User: The target is the HTH-type transcriptional repressor YtrA, from Bacillota.

Target sequence: MKLPIRVSEESREPIYHQIESQIKALIVGGQLSPGTSLPSIRALATELGCSVITTRRAYQNLEIKGFIKTAQGKGTFVREVEDTVQKETKHKAAYDAFRKAISQAEQLGCSREEMQMIFQQLMKEGK

Starting minibinder: MTREDLFAIGRAAIEAGDIEAMKYAERAYSEWDAENVADDANLWGDPLFVFMWFVSDDAKLLRY

Model: All structures and binding changes here are computed predictions, not laboratory measurements.

User: What does mutating binder Asp40 to Leu do?

Model: It gives a large predicted loss. Asp40, in the loop between helices 2 and 3, rests against target Thr70 and Gln72 and hydrogen-bonds to the Gly73 backbone. Leucine's side chain cannot make that bond, which may be why the variant has no reliable placement.

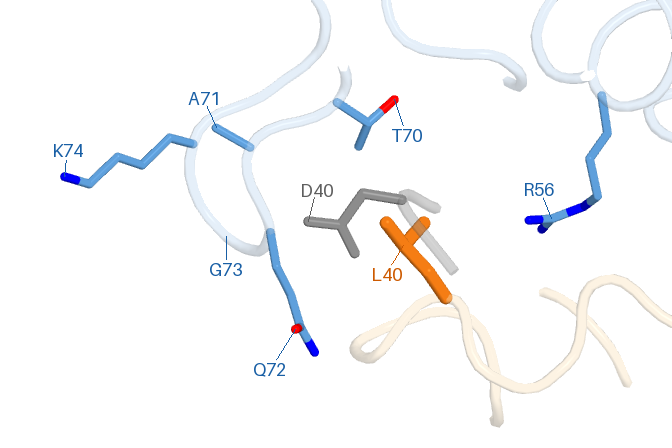
Binder Asp40 to Leu, with the old side chain gray, the new one orange, and target residues including Thr70, Gln72 and Gly73 blue. Each close-up shows one of several predicted models, with close polar atoms joined by dashes; a bond that most other predictions lack is treated as absent in the text.

User: And binder Met52 to Val, in helix 3?

Model: The modelled interface deteriorates sharply. Met52 lies against target Ile53, whereas the variant's docking is uncertain. Valine may be too short to reach, and it also suits helices less well.

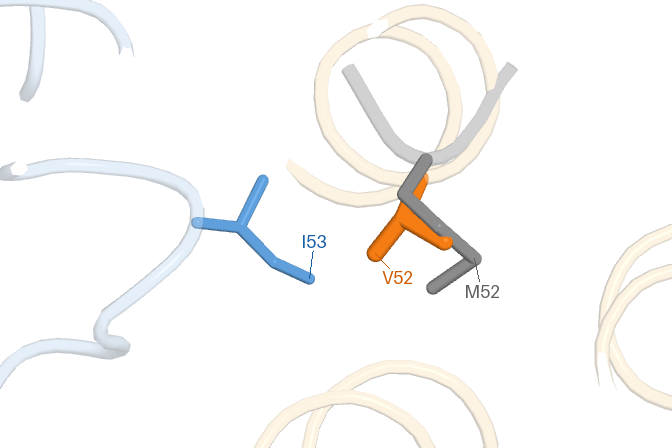
Binder Met52 to Val beside target Ile53.

User: What about binder Asp40 to Leu together with Leu61 to Val?

Model: The pair is predicted to bind far worse, with no dependable pose. Leu61, in helix 3, only grazes target Arg12. Leu40 alone already gives a large loss, so the effect of Val61 is unclear.

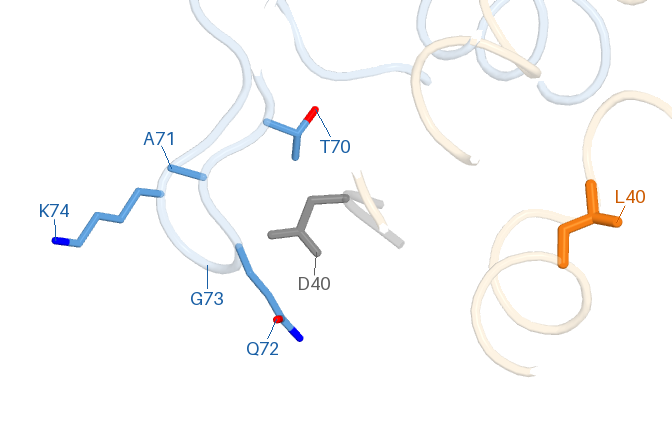
Binder Asp40 to Leu near target Thr70, Gln72 and Gly73.

User: How does binder Asp33 to Tyr fare?

Model: It is predicted to be harmful. From helix 2, Asp33 forms salt bridges with target Arg42 and Arg56 and touches Val52, while its backbone hydrogen-bonds to Arg42. The variant cannot be placed with confidence, plausibly because tyrosine offers those arginines no negative charge.

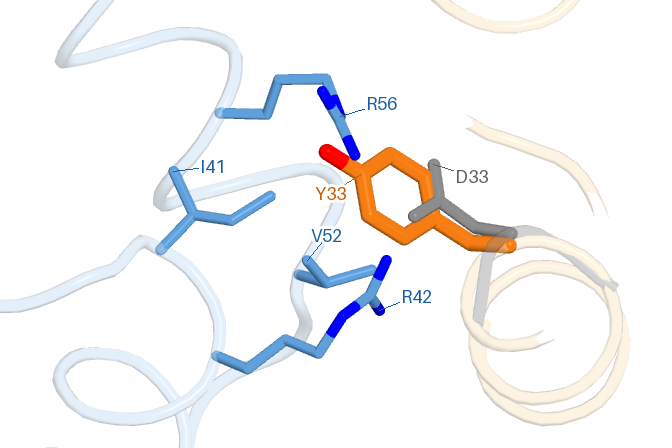
Binder Asp33 to Tyr with target Arg42, Val52 and Arg56.

User: What if binder Asp40 goes to Ile?

Model: The predicted loss is large, and the binding position is unresolved. Like leucine, isoleucine has no polar group for the backbone of target Gly73, suggesting that hydrophobic bulk cannot replace that hydrogen bond.

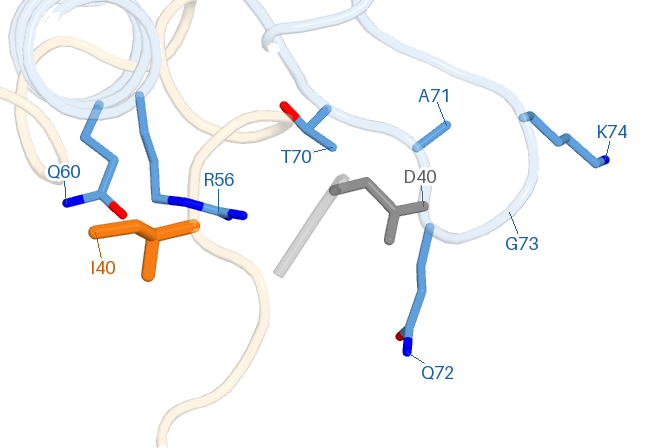
Binder Asp40 to Ile near target Thr70, Gln72 and Gly73.

User: And binder Asp33 to Asn?

Model: This variant is predicted to bind far worse and finds no convincing pose. Asparagine keeps aspartate's size without its charge, which points to the salt bridges with target Arg42 and Arg56. The contacts do not explain why it fares worse than tyrosine.

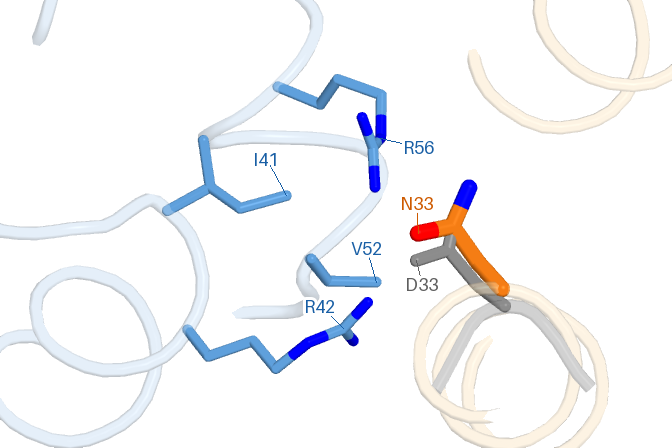
Binder Asp33 to Asn with target Arg42 and Arg56.

User: What about binder Asp33 to Pro?

Model: It is predicted to be very harmful, leaving the complex uncertain. Proline removes the charge facing target Arg42 and Arg56 and, lacking a backbone amide hydrogen, may also distort helix 2.

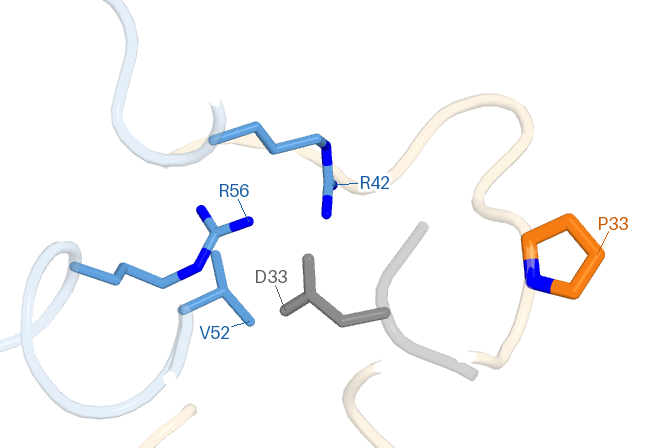
Binder Asp33 to Pro beside target Arg42, Val52 and Arg56.

User: What happens with binder Ser30 to Asp plus Lys60 to Phe?

Model: The modelled interface improves greatly, and this variant replaces the start as the incumbent. In helix 2, Ser30 only brushes target Arg42, Ser51 and Val52. Asp30 fits against the latter two, hydrogen-bonding to Ser51 and the Val52 backbone, a natural role for a carboxylate.

In helix 3, Lys60 hardly reaches target Glu9, while Phe60 lays its broad ring against Arg12, Glu13 and Pro14. Elsewhere, binder Tyr29 gains contact with target Val52, binder Arg63 meets target Glu9, and binder Tyr64 hydrogen-bonds to the backbone of target Ser11. Either mutation or both could account for the gain.

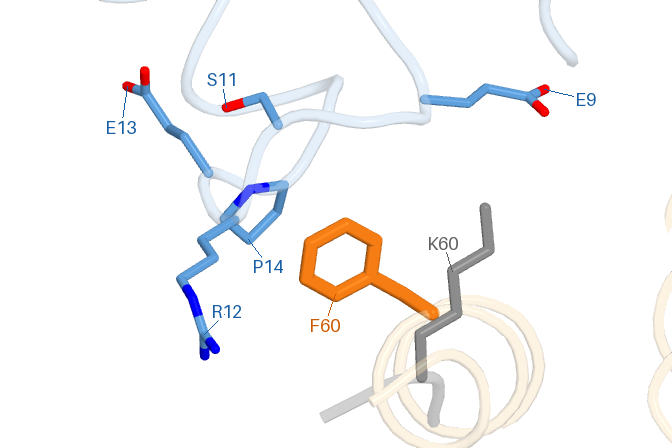
Binder Lys60 to Phe with target Arg12, Glu13 and Pro14.

User: On that incumbent, what does binder Arg63 to Pro do?

Model: It brings a predicted loss. Arg63, late in helix 3, forms a salt bridge with target Glu9, whereas proline makes no consistent contact. Binder Phe60 also loses target Arg12, binder Tyr64 loses its bond to target Ser11, and binder Glu26 shifts from target Ile53 to Ser51. Both lost charge and a disturbed helix end may contribute.

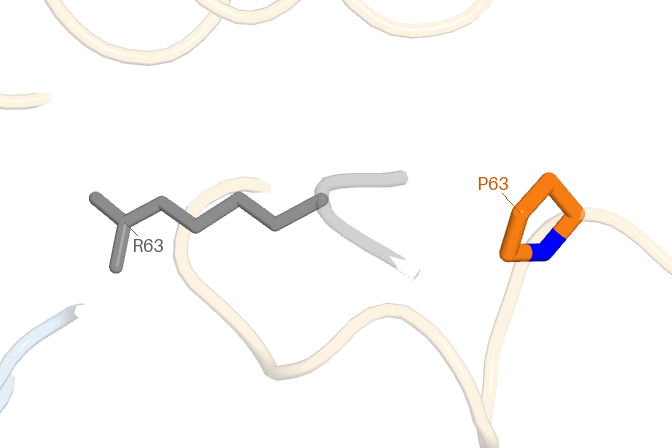
Close-up of binder Arg63 to Pro.

User: How about binder Asp40 to Arg?

Model: Predicted binding is far worse, without a trustworthy pose. A long, positive side chain probably cannot reproduce aspartate's fit against target Gln72 or its bond to the Gly73 backbone.

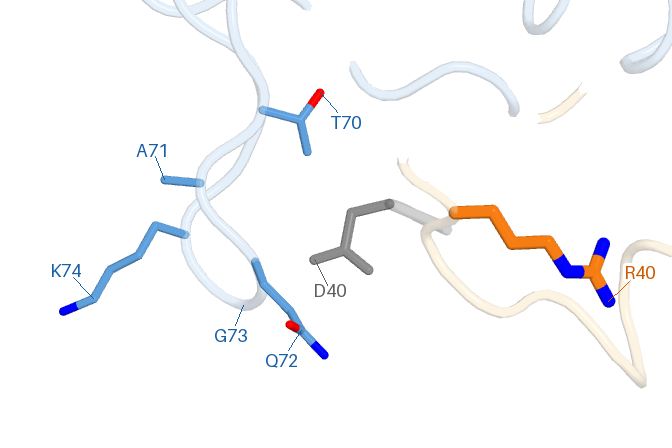
Binder Asp40 to Arg near target Gln72, Gly73 and Lys74.

User: And binder Asp30 to Pro?

Model: The modelled interface deteriorates severely, and no clear arrangement emerges. Proline cannot supply aspartate's hydrogen bonds to target Ser51 and Val52, and it may kink helix 2.

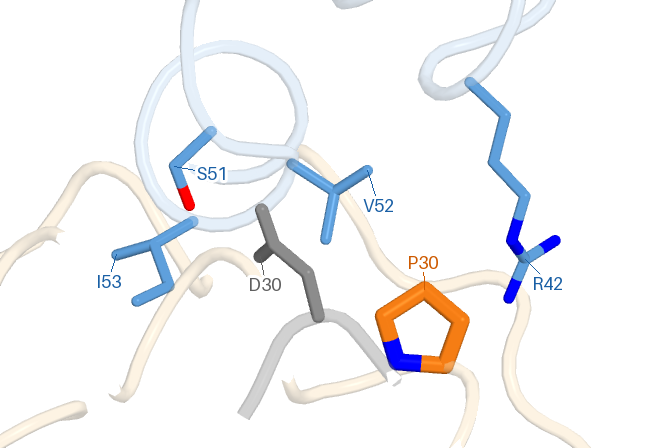
Binder Asp30 to Pro beside target Ser51 and Val52.

User: What does binder Asp33 to Glu change?

Model: It is predicted to be harmless but no better, so the incumbent stays. Glutamate preserves aspartate's contacts, including the salt bridges to target Arg42 and Arg56, suggesting that charge matters more than length. Binder Asp39 gains contact with target Ser40, while target Gln60 trades a hydrogen bond with the backbone of binder Leu43 for contact with binder Trp44.

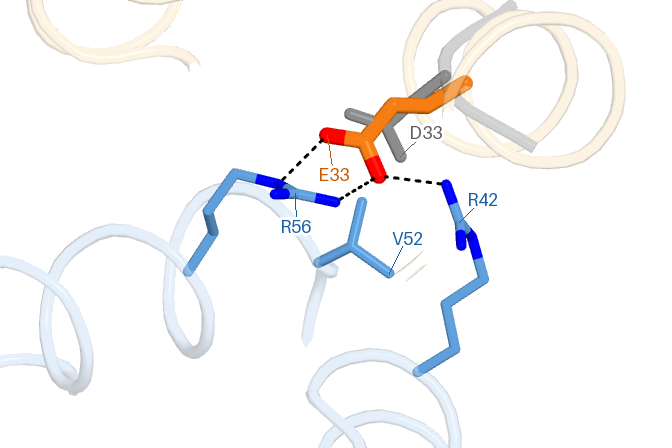
Binder Asp33 to Glu with target Arg42, Val52 and Arg56.

User: What about binder Asn42 to Arg, in the loop?

Model: That is a large predicted loss, with no reliable docking. Asn42 only skims target Gln60, so its contacts do not explain this. Added positive charge may be unwelcome near the target's arginines.

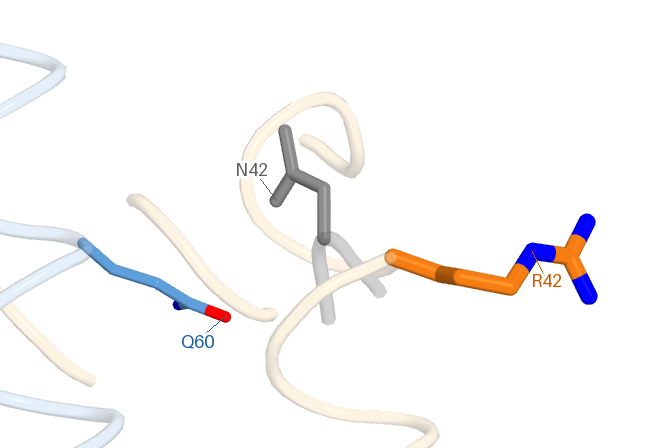
Binder Asn42 to Arg beside target Gln60.

User: And binder Asp30 to Tyr?

Model: It is predicted to be very harmful, and the binder's placement becomes doubtful. The ring is probably too bulky for the spot where aspartate hydrogen-bonds to target Ser51 and Val52.

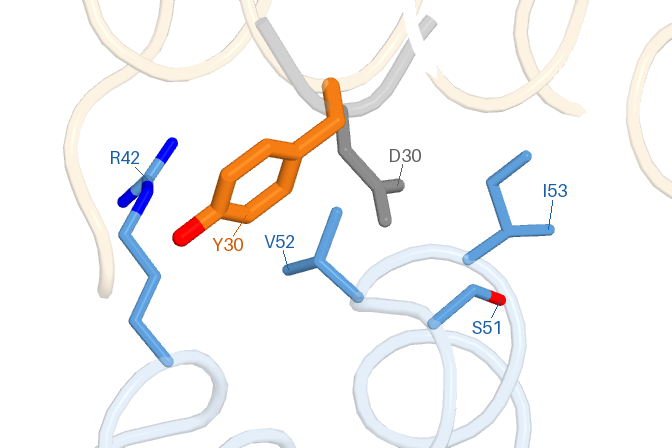
Binder Asp30 to Tyr near target Ser51, Val52 and Ile53.

User: How do binder Tyr29 to Phe and Asp30 to Asn fare together?

Model: The variant is predicted to bind worse. Phe29 retains tyrosine's contacts from helix 2 to target Val52 and Ile53. Asn30 keeps the bond to the backbone of target Val52 but loses both its contact and its hydrogen bond with Ser51. That could explain the decline, though neither mutation is assessed alone.

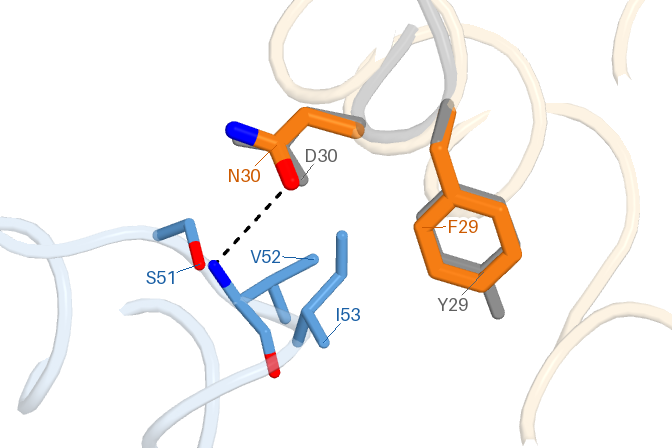
Binder Tyr29 to Phe and Asp30 to Asn with target Ser51, Val52 and Ile53.

User: What about binder Tyr64 to Asn, at the C-terminus?

Model: It is predicted to be helpful and joins the incumbent. Tyr64 leans on target Arg12 and hydrogen-bonds to the backbones of Ser11 and Arg12, while Asn64 makes only glancing contact with Ser11. The contacts do not account for this gain.

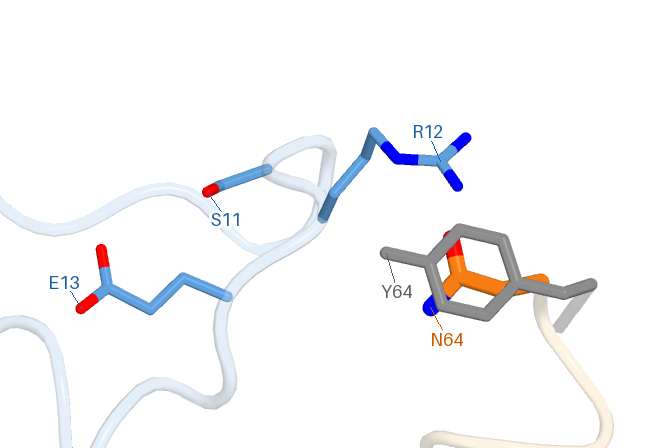
Binder Tyr64 to Asn near target Ser11 and Arg12.

User: And binder Trp53 to Glu, in helix 3?

Model: The modelled interface improves, so this mutation is carried forward. Tryptophan rests against target Arg57; glutamate keeps that contact and adds a salt bridge, the likely source of the gain. Binder Asp39 also acquires a hydrogen bond to the backbone of target Arg42.

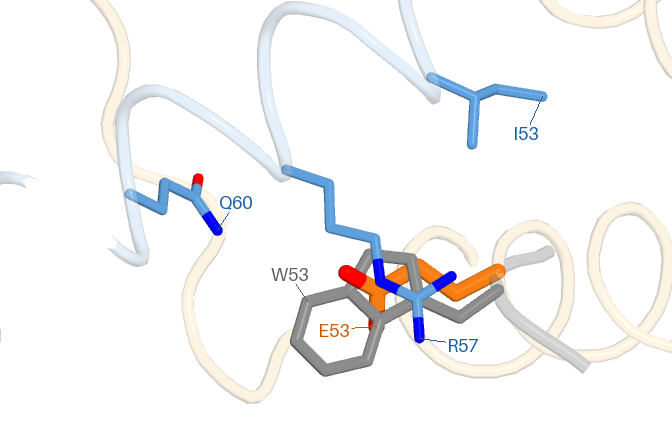
Binder Trp53 to Glu with target Ile53, Arg57 and Gln60.

User: What does binder Trp44 to Phe do?

Model: Predicted binding is essentially unchanged, and the incumbent keeps Trp44. Both rings reach from the loop to target Ile64, so the smaller aromatic seems sufficient for this hydrophobic contact.

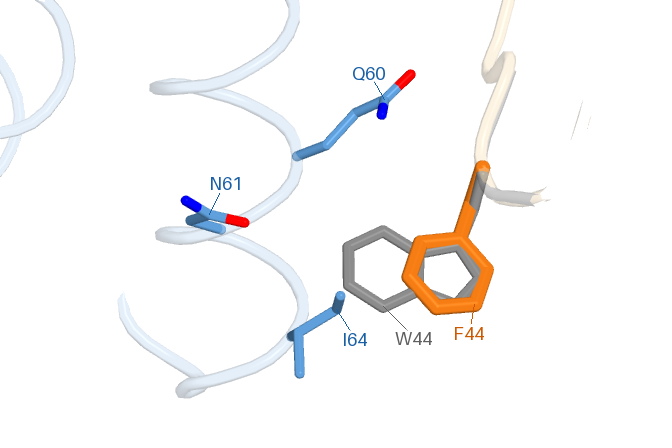
Binder Trp44 to Phe beside target Ile64.

User: Which design ranks best overall?

Model: The one combining binder Ser30 to Asp, Trp53 to Glu, Lys60 to Phe and Tyr64 to Asn. It is predicted to bind far better than the start, with a confidently modelled interface.

Its sequence: MTREDLFAIGRAAIEAGDIEAMKYAERAYDEWDAENVADDANLWGDPLFVFMEFVSDDAFLLRN

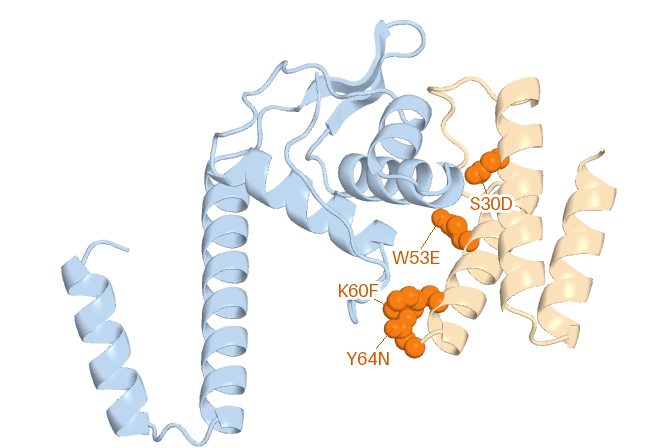
The whole complex, with the target pale blue, the binder pale orange, and side chains that differ from the start as orange spheres.

User: What does this target want from a binder?

Model: The predictions favor acidic side chains facing its arginines: binder Asp33 or Glu33 for target Arg42 and Arg56, and binder Glu53 for target Arg57. Binder Asp39 and Asp57 also form salt bridges, with target Arg42 and Arg57 respectively, though neither is varied. Compact hydrogen-bond acceptors are favored too, with binder Asp30 at target Ser51 and Val52, and binder Asp40 at target Gly73.

The favored hydrophobic contacts put binder Tyr29, Phe49 and Met52 around target Ile53, and binder Trp44 or Phe44 on target Ile64. Binder Phe60 sits against target Glu13 and Pro14, although its benefit is seen only alongside Asp30. At the binder's tail, Asn64 is preferred to tyrosine.

In the binder, the predictions argue against neutralizing Asp33, putting a bulky ring at position 30, giving position 40 a hydrophobic or positive side chain, placing arginine at 42, shortening Met52 to Val, and introducing proline at helical positions 30, 33 or 63.